The target is the ribonuclease VapC from Gammaproteobacteria.

Target sequence: MGYVKVTARVLFDTCVWIDFLRFPDGRAGDLLAEALEDDTALLCGAITTELLQGAKSSKENKQLDLIFSSIESLPCDESLWHEAGLVLQKLRQQGITVPLTDALIAVIAKKHHVDVVTLDKHFKYLPVKGWRNK

Starting minibinder: MKSRRLRKLREELEKEDRKDYTLFFLAGRQIGVVANNLDEAIEKFSEMSEEDVERFFKIVEEIFGEEEE

Backbone model:
Amino acid sequence: MGYVKVTARVLFDTCVWIDFLRFPDGRAGDLLAEALEDDTALLCGAITTELLQGAKSSKENKQLDLIFSSIESLPCDESLWHEAGLVLQKLRQQGITVPLTDALIAVIAKKHHVDVVTLDKHFKYLPVKGWRNK
Amino acid sequence: MKSRRLRKLREELEKEDRKDYTLFFLAGRQIGVVANNLDEAIEKFSEMSEEDVERFFKIVEEIFGEEEE
Repeated sequence: MGYVKVTARVLFDTCVWIDFLRFPDGRAGDLLAEALEDDTALLCGAITTELLQGAKSSKENKQLDLIFSSIESLPCDESLWHEAGLVLQKLRQQGITVPLTDALIAVIAKKHHVDVVTLDKHFKYLPVKGWRNK
Repeated sequence: MKSRRLRKLREELEKEDRKDYTLFFLAGRQIGVVANNLDEAIEKFSEMSEEDVERFFKIVEEIFGEEEE
């Protein structure tokens, strides 16, 4: 963390990290690998929590520890939690169910003016511009 | 000698395992090695102290764990 950070970085959703970690030929994982090497990949608590929840081995935990210590994590304050709740409430009124973690990722990305790369179709309903289906 | 370990790691990186290459890159960054390509990385690695080399290989062994035959 001793160097200047570029604020126009990209937040990669959990499914993309899983593609990277577990599938050697996934296109979404290729995008993440390139971003990691360029120091433009970002994390947040919702993503790191899901990755830890899904880890299948001690070895994968060590790999995640290296990733988490190397990659900037965007903060999520109480106002963003509240905003995510309002997003989910509005979508439910429209008959749309979206996971809490997707809503959190979306409001975090919006606040920090970064795009989201994801394979998840739910992001078309969320208030964030980003990459889909890569 | 660290040159044998460098050769073996170079061979692993040339296998084009995307995850392994990227994690190796991140491990190098942990010890202050930032390189744009394999040749630059090897040059910077050869200039490191024995202590830093040992720290690097401890990280690599933890994340790849089962690399012995």

Every structure here, and every gain, loss or tie in binding, was computed rather than measured.

## Step 1: F25R/I63V

In the starting binder, F25 on helix 2 lay against target E37, and I63 on helix 4 touched target K62, Q63 and L66. The F25R/I63V change was predicted to help, and the variant became the parent sequence.

R25 stayed beside target E37, a plausible partner for a positive side chain. The smaller V63 gave up target L66 but kept its backbone hydrogen bond to target Q63. Either swap could have supplied the gain.

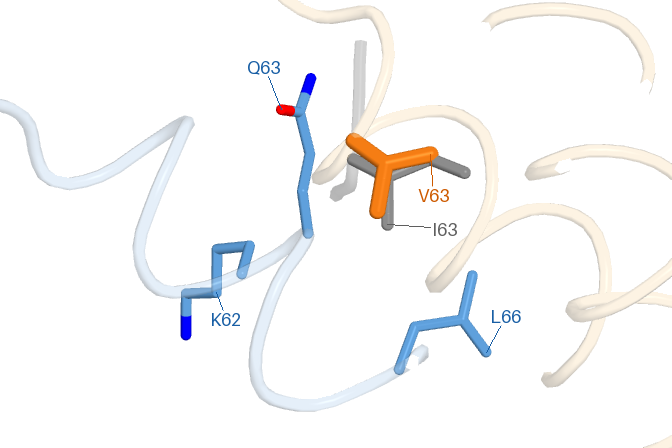
I63V near target K62, Q63 and L66, with the old side chain gray, the new one orange and target residues blue. These views use one predicted model apiece and draw its polar contacts as dashes; the text goes by what most predictions agree on, which may be fewer bonds.

## Step 2: E47K/E62Q

Binder E47, on helix 3, had no lasting target contact, while E62 on helix 4 rested on target K62. When E47K/E62Q was introduced into the parent sequence, predicted binding weakened, and the pair was dropped.

Q62 still touched target K62, and K47 found no partner. The contacts did not explain the loss, though both swaps made the binder more positive.

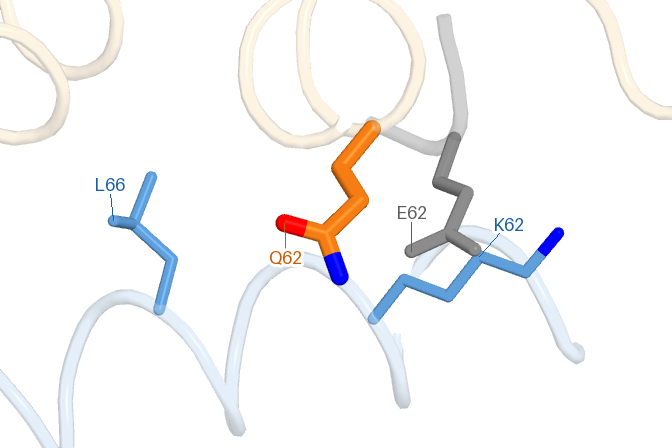
E62Q with target K62 and L66.

## Step 3: D17V/E67H

Both swaps fell in binder loops, where D17 had no regular partner and E67 touched target K59. In predicted binding, D17V/E67H made the binder far inferior to the parent sequence, which was retained.

V17 stayed out of contact and H67 remained beside target K59, but binder I59 lost target L66 and V63 lost its hydrogen bond. Removing an acid next to a lysine may have loosened helix 4, although D17V could also have contributed.

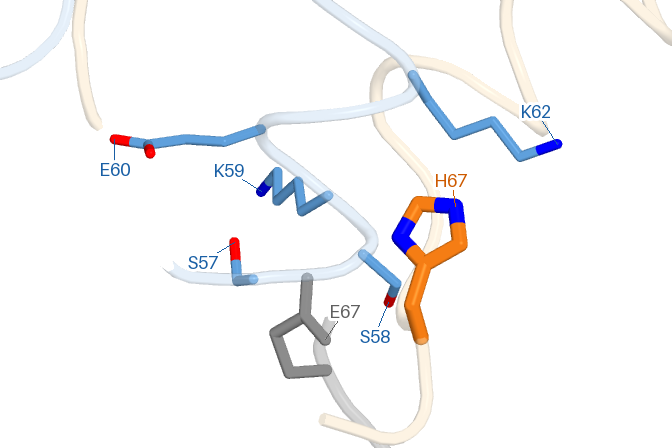
E67H with target S57, K59 and K62.

## Step 4: L26F/E62N

Binder L26, on helix 2, nestled against target L66, I67 and S70, and binder E62 touched target K62. The L26F/E62N variant was predicted to bind much worse and was discarded.

No reliable bound arrangement emerged. An aromatic ring may have been too bulky for the leucine's place, but its effect was not separated from that of E62N.

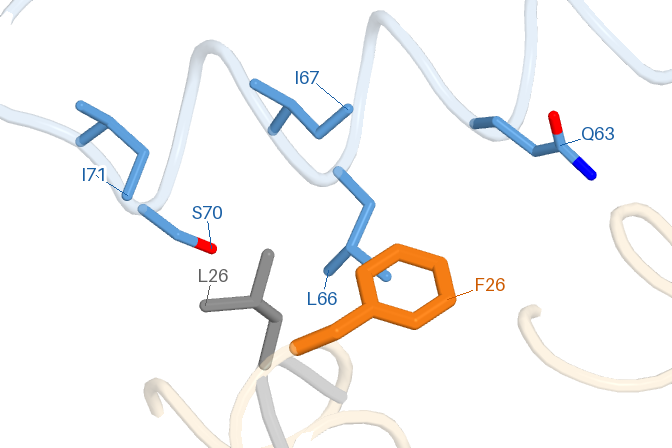
L26F overlaid on the earlier design's pose, with target L66, I67 and S70.

## Step 5: E51A/F64L

Binder E51, on helix 4, had no persistent contact, and F64 in the following loop only grazed target K59. The E51A/F64L change seemed to help predicted binding, giving a new parent sequence.

A51 remained uninvolved, L64 made a backbone hydrogen bond to target K59, and binder R25 formed a salt bridge with target E37. A smaller side chain perhaps let the loop settle closer, while alanine may have steadied the helix.

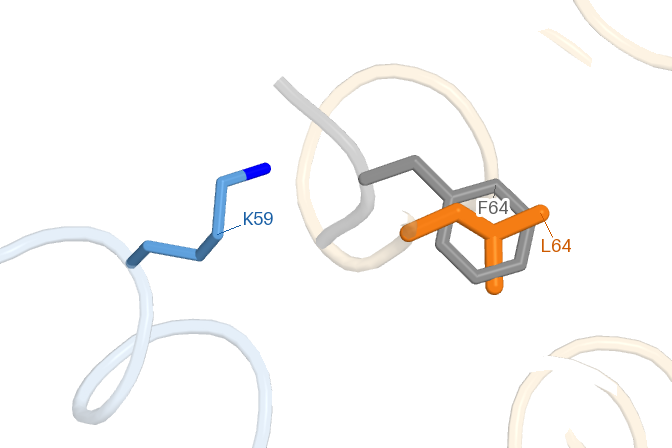
F64L with target K59.

## Step 6: R29Y/E66L

Binder R29, on helix 2, formed a salt bridge with target D39, and the loop residue E66 brushed target K59. With R29Y/E66L introduced, modelled binding weakened sharply, so the parent sequence stayed.

The variant could not be placed with confidence. Tyrosine cannot form a salt bridge, making the lost pairing with target D39 a likely cause, though E66L also removed a charge.

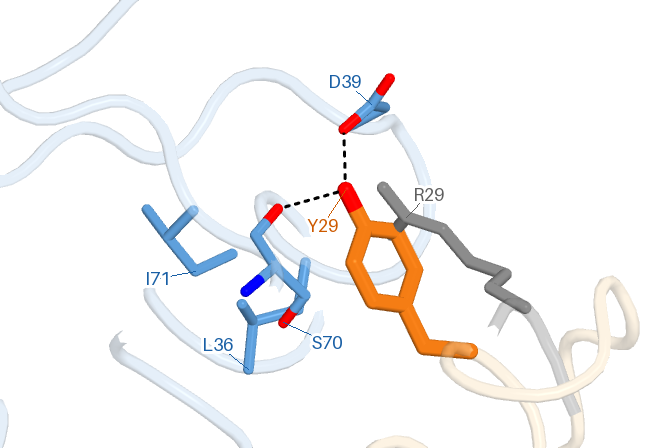
R29Y with target L36, D39 and S70.

## Step 7: A27D/E66M

Binder A27, on helix 2, lightly touched target L66, as binder E66 did target K59. A27D/E66M was expected to leave the binder far inferior to the parent sequence and was not kept.

The bound geometry was uncertain. Aspartate supports helices poorly and would put a charge beside a hydrophobic patch. Alternatively, binder position 66 may have disfavored nonpolar residues.

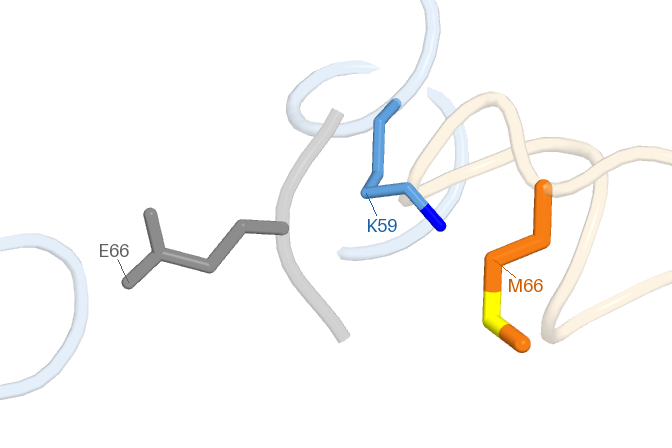
E66M superimposed on the earlier design's pose, with target K59.

## Step 8: K19E/I59V

Binder K19, on helix 2, lay along target F20 and L21 and hydrogen-bonded to the latter's backbone. Binder I59, on helix 4, touched target L66. The K19E/I59V variant probably bound much worse, by prediction, and was set aside.

There was no dependable pose. Glutamate cannot donate lysine's hydrogen bond, and valine may have fallen short of target L66, so either swap could have mattered.

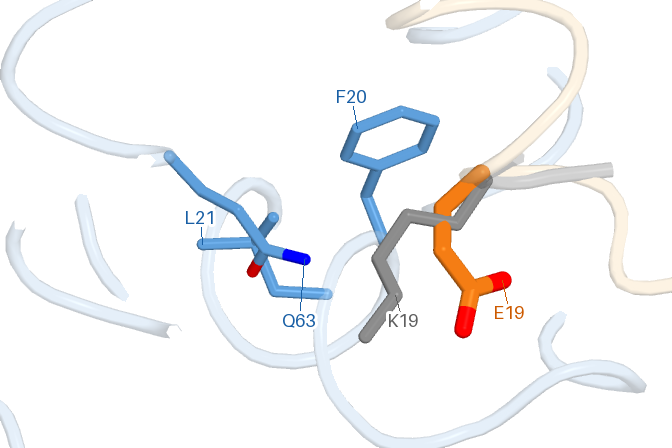
K19E with target F20, L21 and Q63.

## Step 9: R18M/A27P

Binder R18, on helix 2, hydrogen-bonded to the backbone of target F23 and G26, formed a salt bridge with D30, and lay against P24, G29 and A33. Binder A27 grazed target L66. The R18M/A27P change was predicted to hurt badly and was dropped.

No convincing complex resulted. Methionine lacks arginine's charge and hydrogen-bond donors, and proline could have kinked the main binding helix.

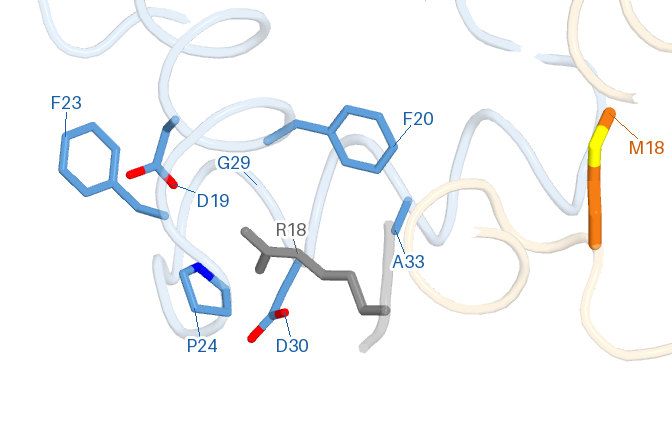
R18M laid onto the earlier design's pose, with target F23, P24, D30 and A33.

## Step 10: R18Q/R25K

Binder R18 and R25 paired with target D30 and E37, respectively. When R18Q/R25K entered the parent sequence, computed binding weakened, and neither swap was kept.

K25 preserved its salt bridge, but Q18 touched only target A33, and binder L64 lost its hydrogen bond. The shorter, neutral glutamine was the likelier cause, since it held neither the target loop nor D30.

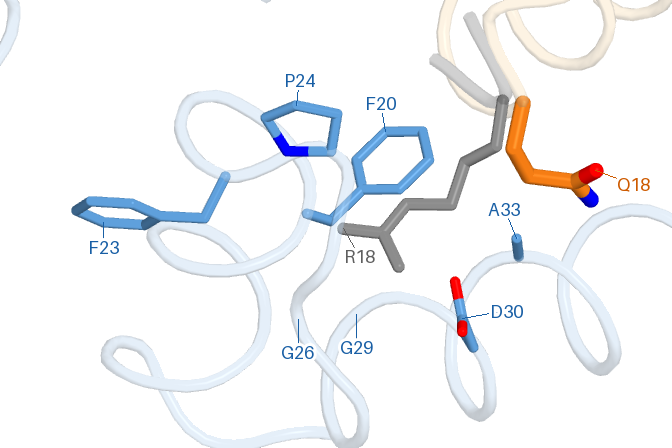
R18Q with target F23, G26, D30 and A33.

## Step 11: L23T/E62Y

Binder L23, on helix 2, sat against target Q63, L66 and I67, while binder E62 touched target K62. L23T/E62Y presumably made the binder far inferior in predicted binding, and the parent sequence stood.

The model gave no trustworthy placement. Small, polar threonine may have covered the hydrophobic patch poorly, or tyrosine may have crowded target K62.

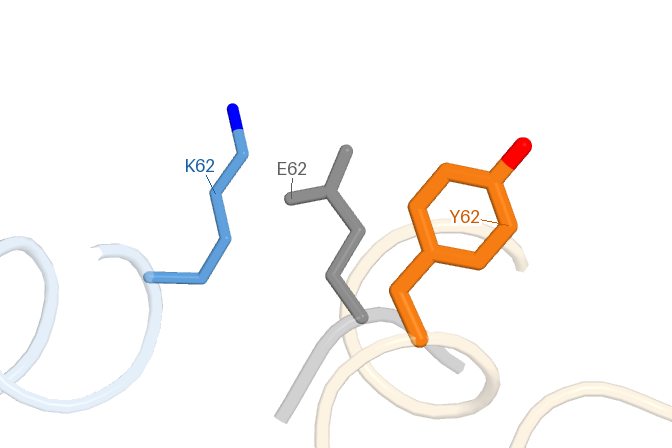
E62Y overlaid on the earlier design's pose, with target K62.

## Step 12: R18K/E66N

Binder R18 gripped the target loop and D30, whereas binder E66 only skimmed target K59. The R18K/E66N variant was predicted to bind about equally well, so the parent sequence was unchanged.

K18 kept the salt bridge and hydrogen-bonded to the backbone of target P24 and G26. N66 still skimmed target K59. A long, positive donor apparently sufficed at binder position 18, and position 66 did not seem to require a charge.

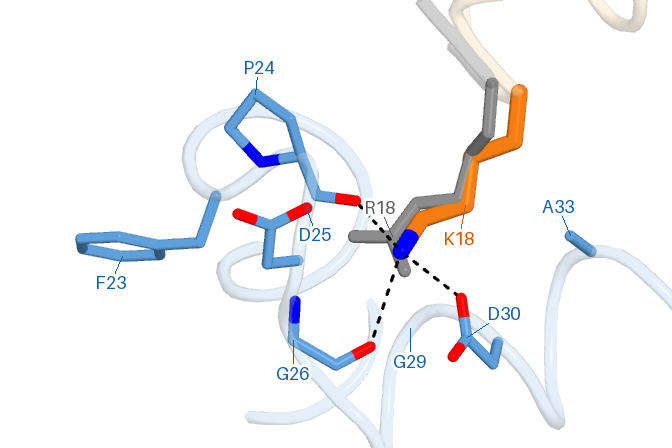
R18K with target P24, G26 and D30.

## Step 13: R18Q/K19R

Binder R18 held the target loop and D30, and its neighbor K19 lay on target F20 and L21. The R18Q/K19R change appeared to hurt predicted binding and was not carried forward.

Q18 scarcely reached the target. R19 took over the salt bridge to target D30 and bonded to the backbone of F20, F23 and G26, but left L21. One positive residue apparently could not do the work of two.

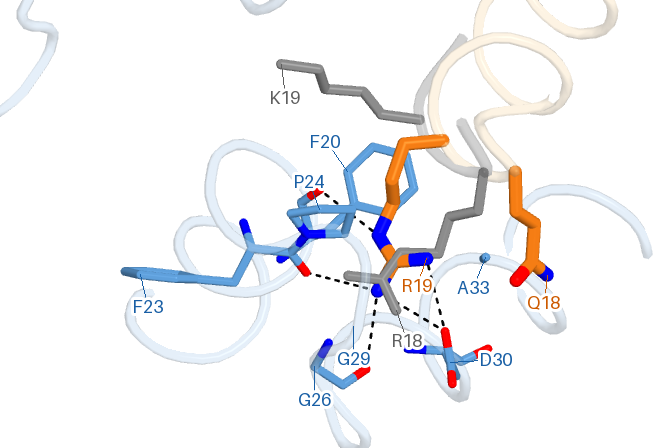
K19R and R18Q with target F20, F23, G26 and D30.

## Step 14: R18Y/E67Q

Binder R18 paired with target D30, while binder E67 hydrogen-bonded to target S57 and touched K59. Introducing R18Y/E67Q greatly weakened predicted binding, and the variant was discarded.

Its position on the target was unresolved. Each swap removed a charge that complemented the nearby surface, so both may have contributed.

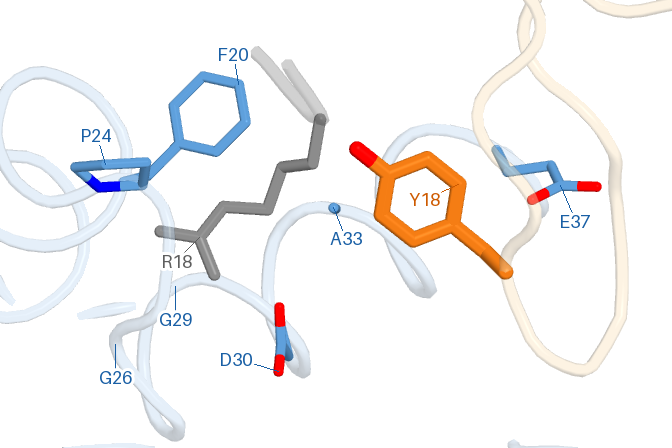
R18Y superimposed on the earlier design's pose, with target P24, G26, D30 and A33.

## Step 15: R18A/K19R

These swaps again replaced the binder residues that held target D30 and L21. R18A/K19R made the binder inferior to the parent sequence in modelled binding and was dropped.

A18 had no lasting contact, and R19 again reached target D30 and the loop backbone. Binder L23 lost target L66, and binder L64 lost its hydrogen bond. Recruiting the neighboring position may have shifted the rest of the interface.

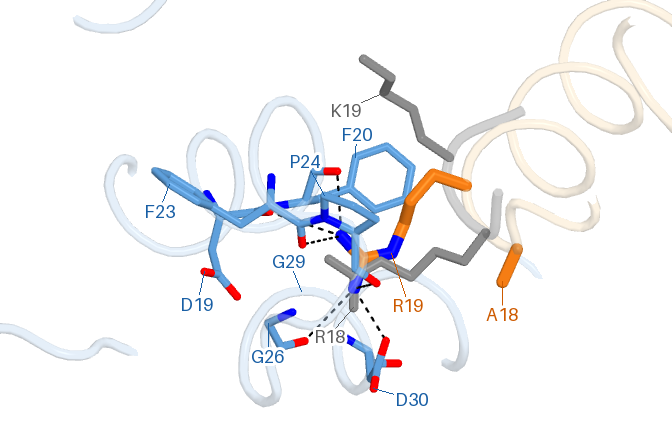
K19R and R18A with target D19, F20, F23, G26 and D30.

## Step 16: R18D/R25K

The binder's two arginines made salt bridges to target D30 and E37. The R18D/R25K variant was predicted to bind far worse and was not adopted.

K25 kept its bridge, while D18 sat close to target D30, like charge facing like charge. Step 10 differed only in having glutamine here and lost less, suggesting that repulsion added to the cost of removing arginine.

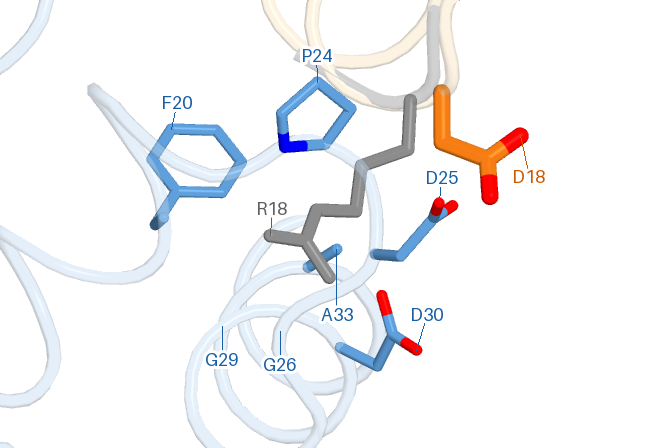
R18D with target P24, G26 and D30.

## Step 17: T22I/E62Q

Binder T22, on helix 2, touched target F20 and L36, and binder E62 rested on target K62. The T22I/E62Q change was predicted to help, and both swaps were kept.

I22 retained those contacts and added target E37, while Q62 stayed on target K62. Binder R25 traded its salt bridge for a hydrogen bond to the backbone of target E37. Isoleucine plausibly suited the nonpolar surface better than threonine. E62Q had also appeared in the unfavorable step 2, but neither swap was tested alone.

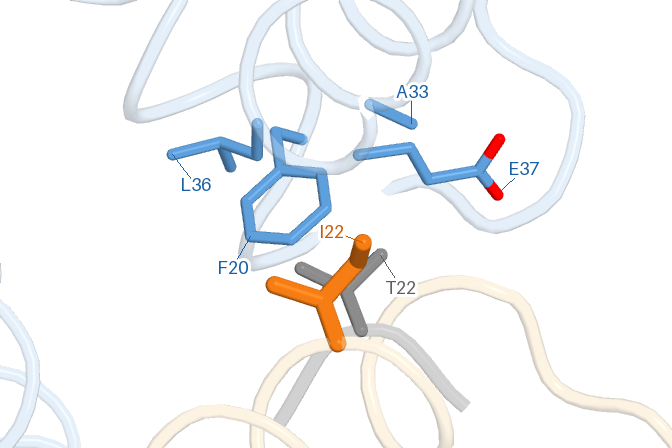
T22I with target F20, A33, L36 and E37.

## The resulting binder

The best design carried T22I/F25R/E51A/E62Q/I63V/F64L. It had a confidently modelled interface and was predicted to bind far better than the starting binder.

Final sequence: MKSRRLRKLREELEKEDRKDYILFRLAGRQIGVVANNLDEAIEKFSEMSEADVERFFKIVEQVLGEEEE

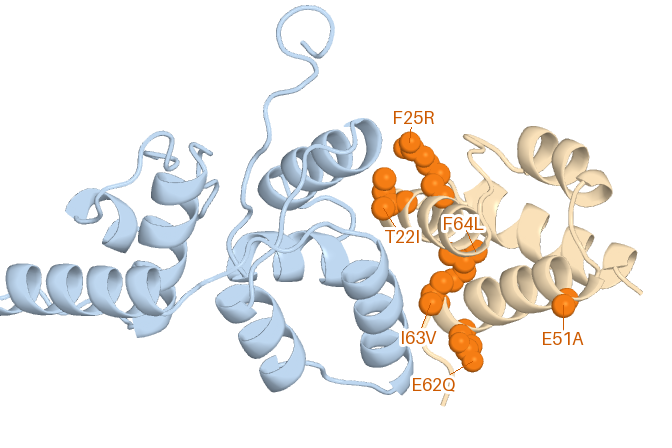
The whole final complex, with the target pale blue, the binder pale orange and side chains that differ from the start as orange spheres.

## What this target wants

The predictions favored an interface carried by binder helix 2. The clearest preference was at position 18, for arginine or lysine reaching target D30 and the adjacent loop backbone. Elsewhere, paired swaps left the evidence less direct. Binder K19 suited target L21, and R25 and R29 suited target E37 and D39. Aliphatic residues were favored between them, with binder I22 on target F20 and L36, and binder L23 and L26 on target L66 and I67. Binder Q30 bonded to target S69 and S70 but was never varied.

Helix 4 and the tail added support, with binder I59 and V63 on target L66, and binder L64 and E67 by target K59.

The predictions argued against neutral and especially acidic residues at binder position 18. More tentatively, they disfavored removing the charges at 19, 29 and 67, threonine at 23, phenylalanine at 26, aspartate or proline at 27, and nonpolar residues at 66.